The starting design is a 69-residue minibinder whose three helices sit against a transglycosylase SLT domain-containing protein from Pleosporales. All structures and binding effects described here are computed, not measured.

Target sequence: MSGLMGIDAKTASCAGAPFPQECVNAERAAPAISASFTKYGLTSKGEQAAALAILLFESASFKYNKNHFPGRPGQGTYNMQMPNFNTEYAAAAGVSTAGTPAELVDRLNAKDELAFGSAAWYLSTKCSPAVRAALKTGSAEGWSQYLTVCVGTTQTEERNVIWRAALKGMGN

Starting binder: QFFSSSSESDRERKELVREVLREMKAQGIDVTPNVEDFVTVQLARIMDEIRNDPELREKYKKRFIELFR

Backbone model:
Amino acid sequence: MSGLMGIDAKTASCAGAPFPQECVNAERAAPAISASFTKYGLTSKGEQAAALAILLFESASFKYNKNHFPGRPGQGTYNMQMPNFNTEYAAAAGVSTAGTPAELVDRLNAKDELAFGSAAWYLSTKCSPAVRAALKTGSAEGWSQYLTVCVGTTQTEERNVIWRAALKGMGN
Amino acid sequence: QFFSSSSESDRERKELVREVLREMKAQGIDVTPNVEDFVTVQLARIMDEIRNDPELREKYKKRFIELFR
């Protein structure tokens, strides 16, 4: 909990959040994130830092948990997981996949453990052993491979700043 | 390792963020730090898609305005 605010001070408060119902502060997020690392076997600091960094970046420090832009139904929770992965994640977690993709995301967002568990689930189930091994080294190359090979997104300096802070915070 | 195309891409994206925020302010939107962060995150996710598509850039700029109006 205290380490999370040191990594990203914007997690301290939900004041002024553009989507207040979706915002969670560090005090509430930290135990759910820690539990997800245990549940999905992220035992290395490098893997934990990557999962934390993607949660922080994609949600703008936990300020929202659904895709409001461009507005893709079924994309959500704090890592902005794509709808097909959220269907798979829900099934793996014993959550109903019935109904619309938006309803499924609402069910995932109904419990902190589910909403904050998606990044660790994704890393543990979708990243290759090679990417995970690279992440375990704590290297910038491991982070780059996680983003571009496993997640399939663009590496940007905004993402790197958050990852460097997360990795530093994990080593403390 | 000496040169990274990502630094020019980062500069280009930051300029687009500023452009979007300026237009949102011109439309009367209260551009708080939280709104700025939201725009930054979205553009970081989609920049490759819109880099060479001015029509899509204008469409997404209007959607940012619509979302916060």

Helix 1 brings the binder's D10 and R13 up to the target's acidic E157 and E158. Along helix 2, binder D37 pairs with target K10, V41 and A44 cover target F57, and R45 pairs with target E58. Binder F38, Q42 and I46, joined by Y60, R63 and F64 from helix 3, surround the target's loop residue F69.

## Step 1

S4P+D10Y+I46Y comes out ahead in the prediction and becomes the baseline. Binder D10 hydrogen-bonds to the backbone of target E157 but puts a negative charge beside E157 and E158. Tyrosine rests against both, probably relieving repulsion. Binder Y46 keeps isoleucine's contact with target F69, reaches P70, and hydrogen-bonds to N67 and the F69 backbone. Position 4 stays off the target, and no swap can be credited alone.

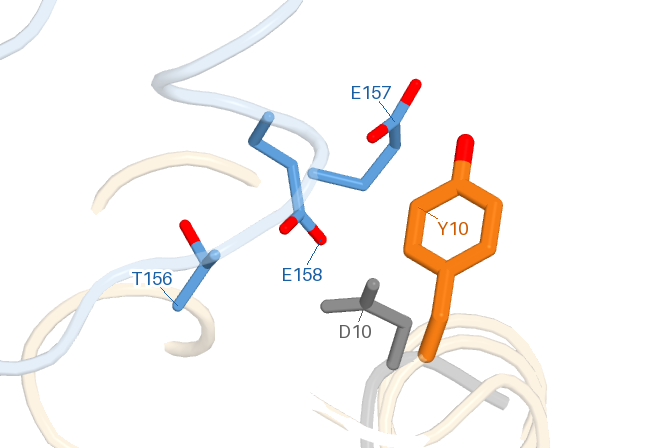
D10Y beside target T156, E157 and E158, with the old side chain gray, the new one orange and target residues blue. In every panel, a dashed line is a polar contact in that particular model; the text counts only contacts that most of the models share.

## Step 2

D48S+Y60L comes out far behind in the prediction. Binder D48 only grazes target T154, so serine gives up little visible contact. In helix 3, leucine keeps Y60's contact with target F69 but misses P70, and binder Y46 loses its bond to target N67. Thinner coverage of this loop may be the cost.

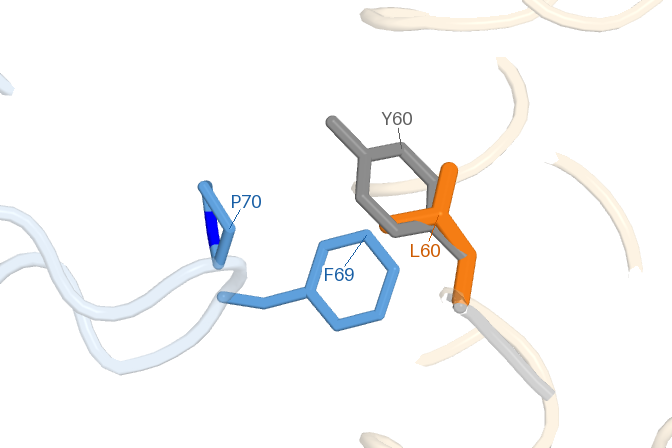
Y60L with target F69 and P70.

## Step 3

The prediction puts F38Y+D48E+F64L far behind. The added hydroxyl at binder position 38 comes with a hydrogen bond to the target's F69 backbone, but contact with F19 goes. Binder L64 still meets target F69, and E48 remains marginal. Binder Q42 and Y46 lose bonds to target Y64 and N67, and binder L67 leaves target F69, suggesting a disturbed fit around the loop.

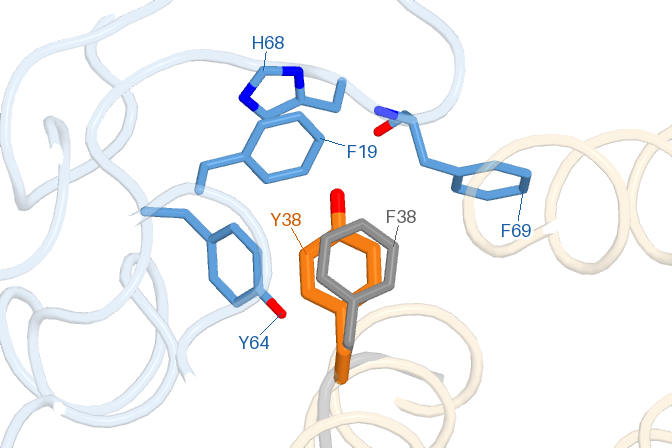
F38Y among target F19, Y64, H68 and F69.

## Step 4

With R13V+F64N, the design falls far behind in the prediction and cannot be placed reliably. Valine cannot reproduce binder R13's salt bridge to target E158, and polar asparagine is a poor substitute for the ring lying against target F69. Either loss could matter.

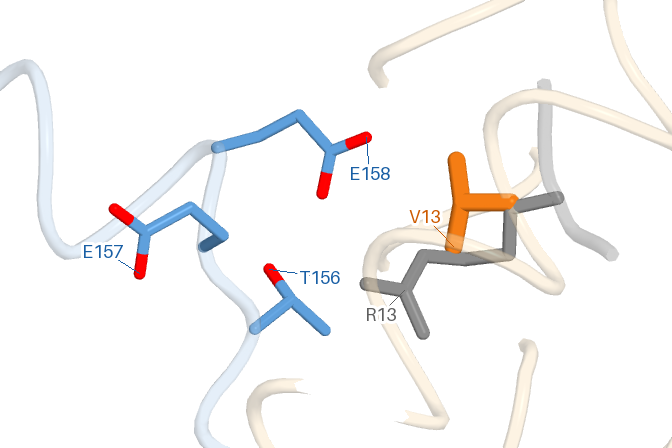
R13V near target T156, E157 and E158.

## Step 5

V41I+Y46H+Y60F also lands far behind in the prediction. Its placement is too uncertain to give contacts. Isoleucine may crowd the spot binder V41 fills against target F57 and A60, while histidine shortens the reach of position 46 and phenylalanine removes a hydroxyl, both beside target F69.

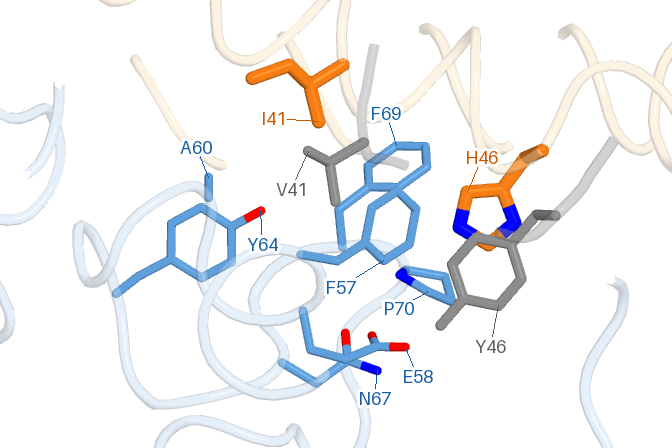
Y46H and V41I with target F57, A60, N67, F69 and P70.

## Step 6

R13K+V41I+A44Y comes out far behind in the prediction. The binder shifts, none of the new side chains holds a lasting contact, and binder Y10 leaves target E157 and E158. Binder V41 and A44 lie against target F57 in the baseline, so enlarging both may push helix 2 away.

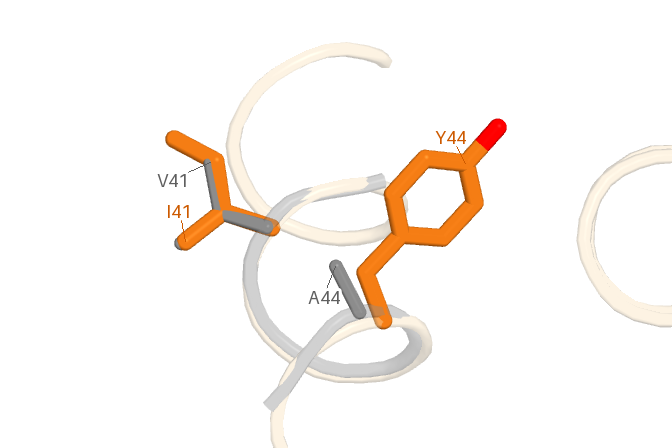
V41I and A44Y, with the old binder laid onto the new pose and no target residue near enough to draw.

## Step 7

F2P+N34A+V35I+R45K moves ahead in the prediction, and the swaps are carried forward. Binder K45 preserves the salt bridge to target E58 and adds contact with F57. It gives up arginine's backbone hydrogen bond but no longer sits close to the target's positive R159, a plausible benefit. Binder I35 newly reaches target P18.

Alanine drops binder N34's bonds to the backbone of target A15 and G16, while binder T32 picks up a bond to G16. Binder P2 only brushes target A140, and Y46 loses its bond to target N67. The gain belongs to the set as a whole.

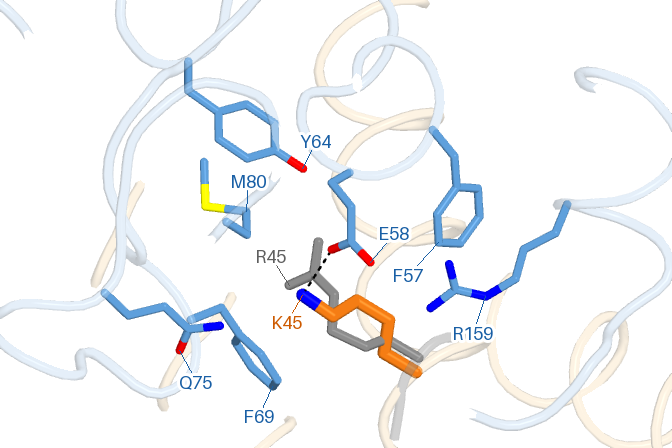
R45K with target F57, E58 and R159.

## Step 8

For P2E+F3Q+F38R+F64I, the predicted result is far behind, with no dependable placement. The swaps strip binder rings from target A140, N160 and W163 (F3), from P18, F19, Y64 and F69 (F38), and from F69 again (F64). Charged arginine seems especially ill suited to the largely nonpolar surroundings of position 38.

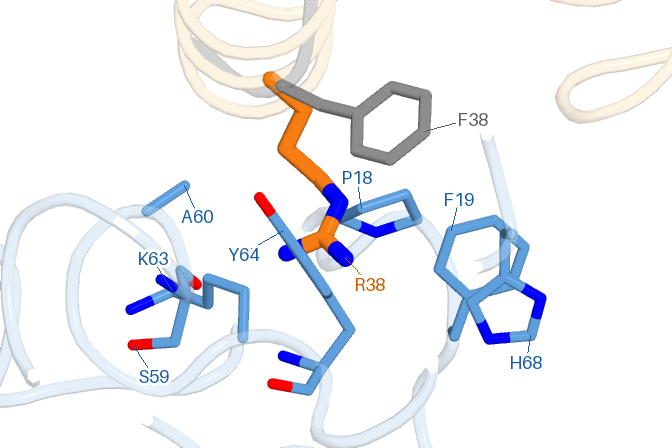
F38R laid onto the earlier pose, among target P18, F19, Y64 and H68.

## Step 9

R13H+V41F+A44M+F64R trails far behind in the prediction, and its position on the target is unresolved. Bulk again replaces the small binder residues facing target F57. Histidine is shorter than arginine and mostly neutral, a doubtful partner for target E158, while R64 brings charge to a site that faces target F69.

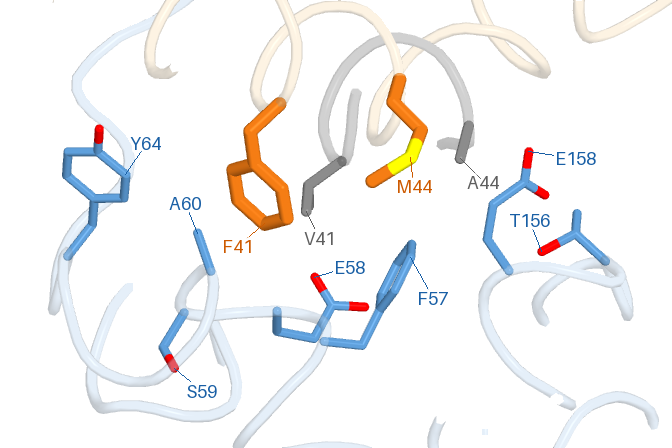
V41F and A44M with target F57, A60 and E158.

## Step 10

The prediction leaves Q42N+F64K far behind. Both new side chains still touch target F69, but the shorter N42 loses the hydrogen bond to target Y64. Binder I35 and F38 also leave target P18 and F19. Lysine probably replaces an aromatic face poorly, though its effect is not isolated.

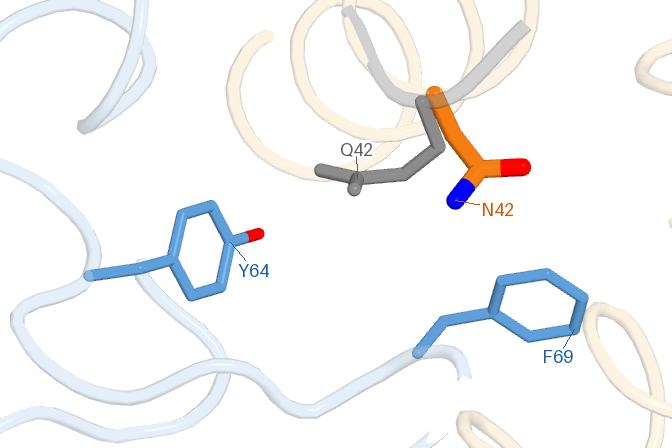
Q42N with target Y64 and F69.

## Step 11

L21V+P33E comes out ahead in the prediction and is the new baseline. Binder position 21 stays off the target. At the start of helix 2, glutamate reaches target K10, which proline did not. Opposite charges may help, although no salt bridge is seen. The backbone of binder A34 now bonds to target Y64 as Q42 lets go, and binder F38 trades target F19 for H68.

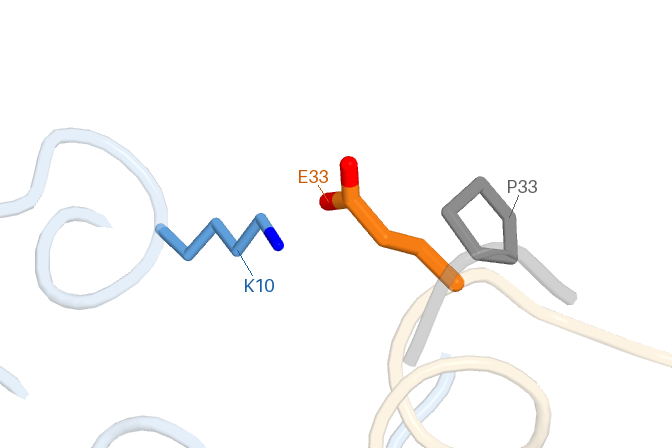
P33E beside target K10.

## Step 12

E15R+R18K finishes about level in the prediction, so the baseline stands. Neither of these helix 1 positions engages the target before or after, which may be why even a charge reversal passes unnoticed.

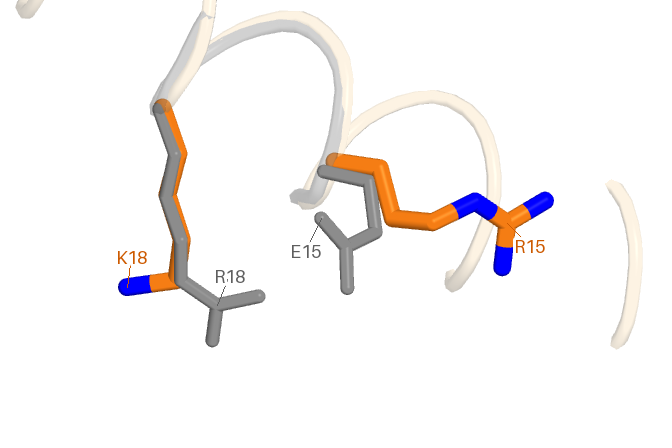
E15R and R18K, with no target residue near enough to draw.

## Step 13

With S7P+E15R, the predicted standing is essentially unchanged, and neither swap is kept. Both binder positions remain away from the target. Proline often disrupts helices, but is likely tolerated this near the start of helix 1.

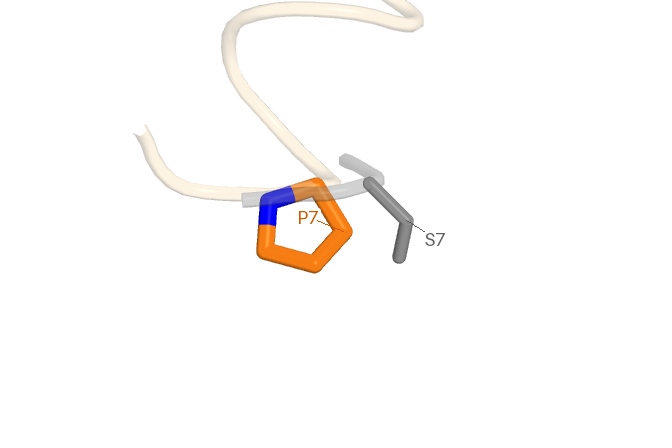
S7P, with no target residue near enough to draw.

## Step 14

F3I+E33Q+I35S comes out behind in the prediction. Binder F3, in the N-terminal loop, nestles against target A140, W143, Q155, N160 and W163, whereas isoleucine makes no lasting contact. Neutral Q33 only skims target K10, and small, polar S35 only skims G16 and P18. Binder Q42 regains its bond to target Y64, apparently without making up the difference.

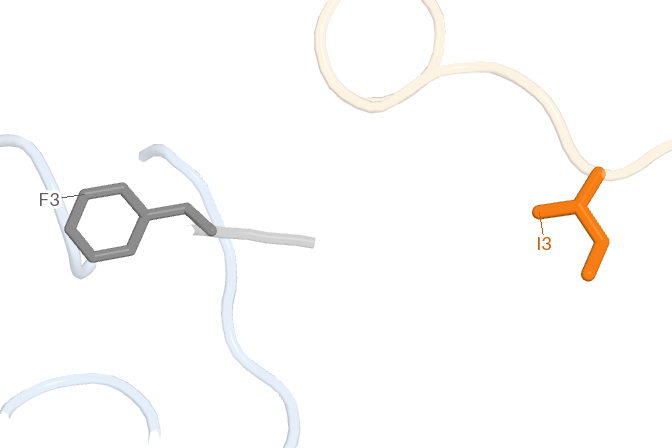
F3I, with the old binder laid onto the new pose and no target residue near enough to draw.

## Step 15

S5K+A34M ends far behind in the prediction, without a trustworthy placement. Binder S5 has only a faint contact with target E157. Binder A34 sits against target K63 with its backbone bonded to Y64, so a long methionine may not fit.

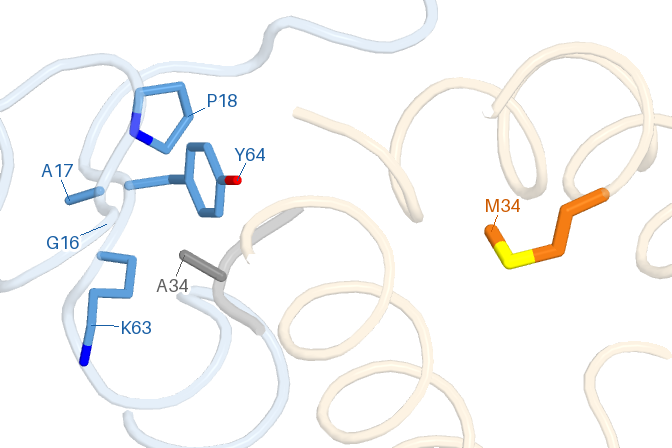
A34M laid onto the earlier pose, near target G16, P18, K63 and Y64.

## Step 16

T32Y+K45W+Y60F comes out far behind in the prediction, and its contacts cannot be read reliably. Tryptophan cannot keep binder K45's salt bridge to target E58, and tyrosine may be too large for T32's place against target G16. Y60F again appears only alongside other swaps, leaving its own effect unknown.

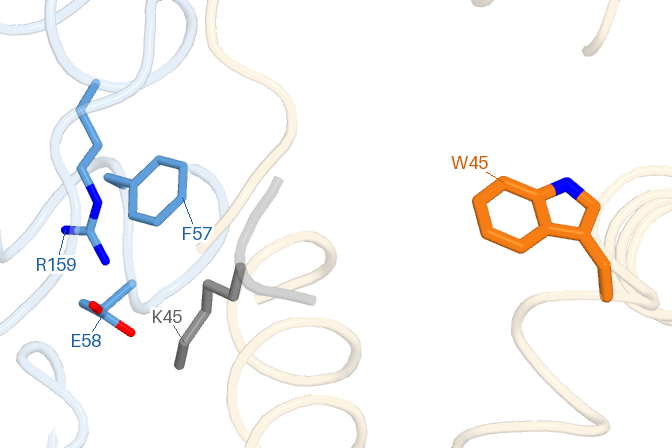
K45W laid onto the earlier pose, with target F57, E58 and R159.

## What the target wants

The best design is the baseline from step 11, combining S4P+D10Y+I46Y, F2P+N34A+V35I+R45K and L21V+P33E. It comes out far ahead of the start in the prediction, with a confidently modelled interface.

Final binder: QPFPSSSESYRERKELVREVVREMKAQGIDVTEAIEDFVTVQLAKYMDEIRNDPELREKYKKRFIELFR

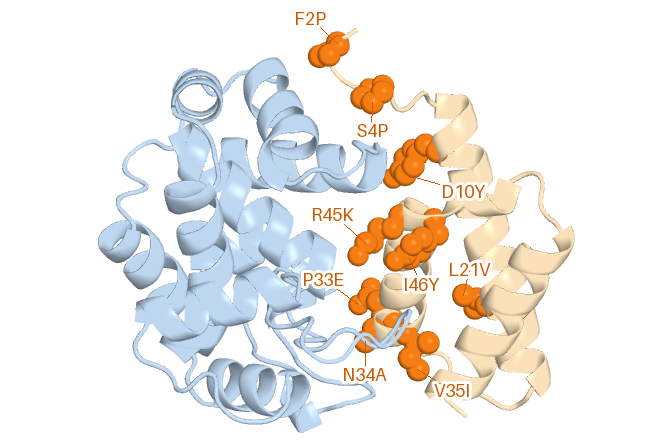
The final complex, with the target pale blue, the binder pale orange and side chains that differ from the start as orange spheres.

Because swaps always come in groups, preferences at single positions are inferences. The predictions favor aromatic binder residues F38, Y46, Y60 and F64 around target F69, supported by Q42 and R63. They also favor F3 against target W143 and W163, and nonpolar I35 against target P18. Compact side chains suit binder positions 41 and 44, over target F57, and positions 32 and 34, near target G16 and K63.

The favored charges complement the target: binder R13 with E158, K45 with E58, and E33 and D37 near K10. Neutral Y10 appears to suit the target's acidic E157 and E158. Binder positions 7, 15 and 18 tolerate the swaps tried. The predictions argue against adding bulk at the compact sites, replacing the interface rings, removing salt bridges, or placing like charges together.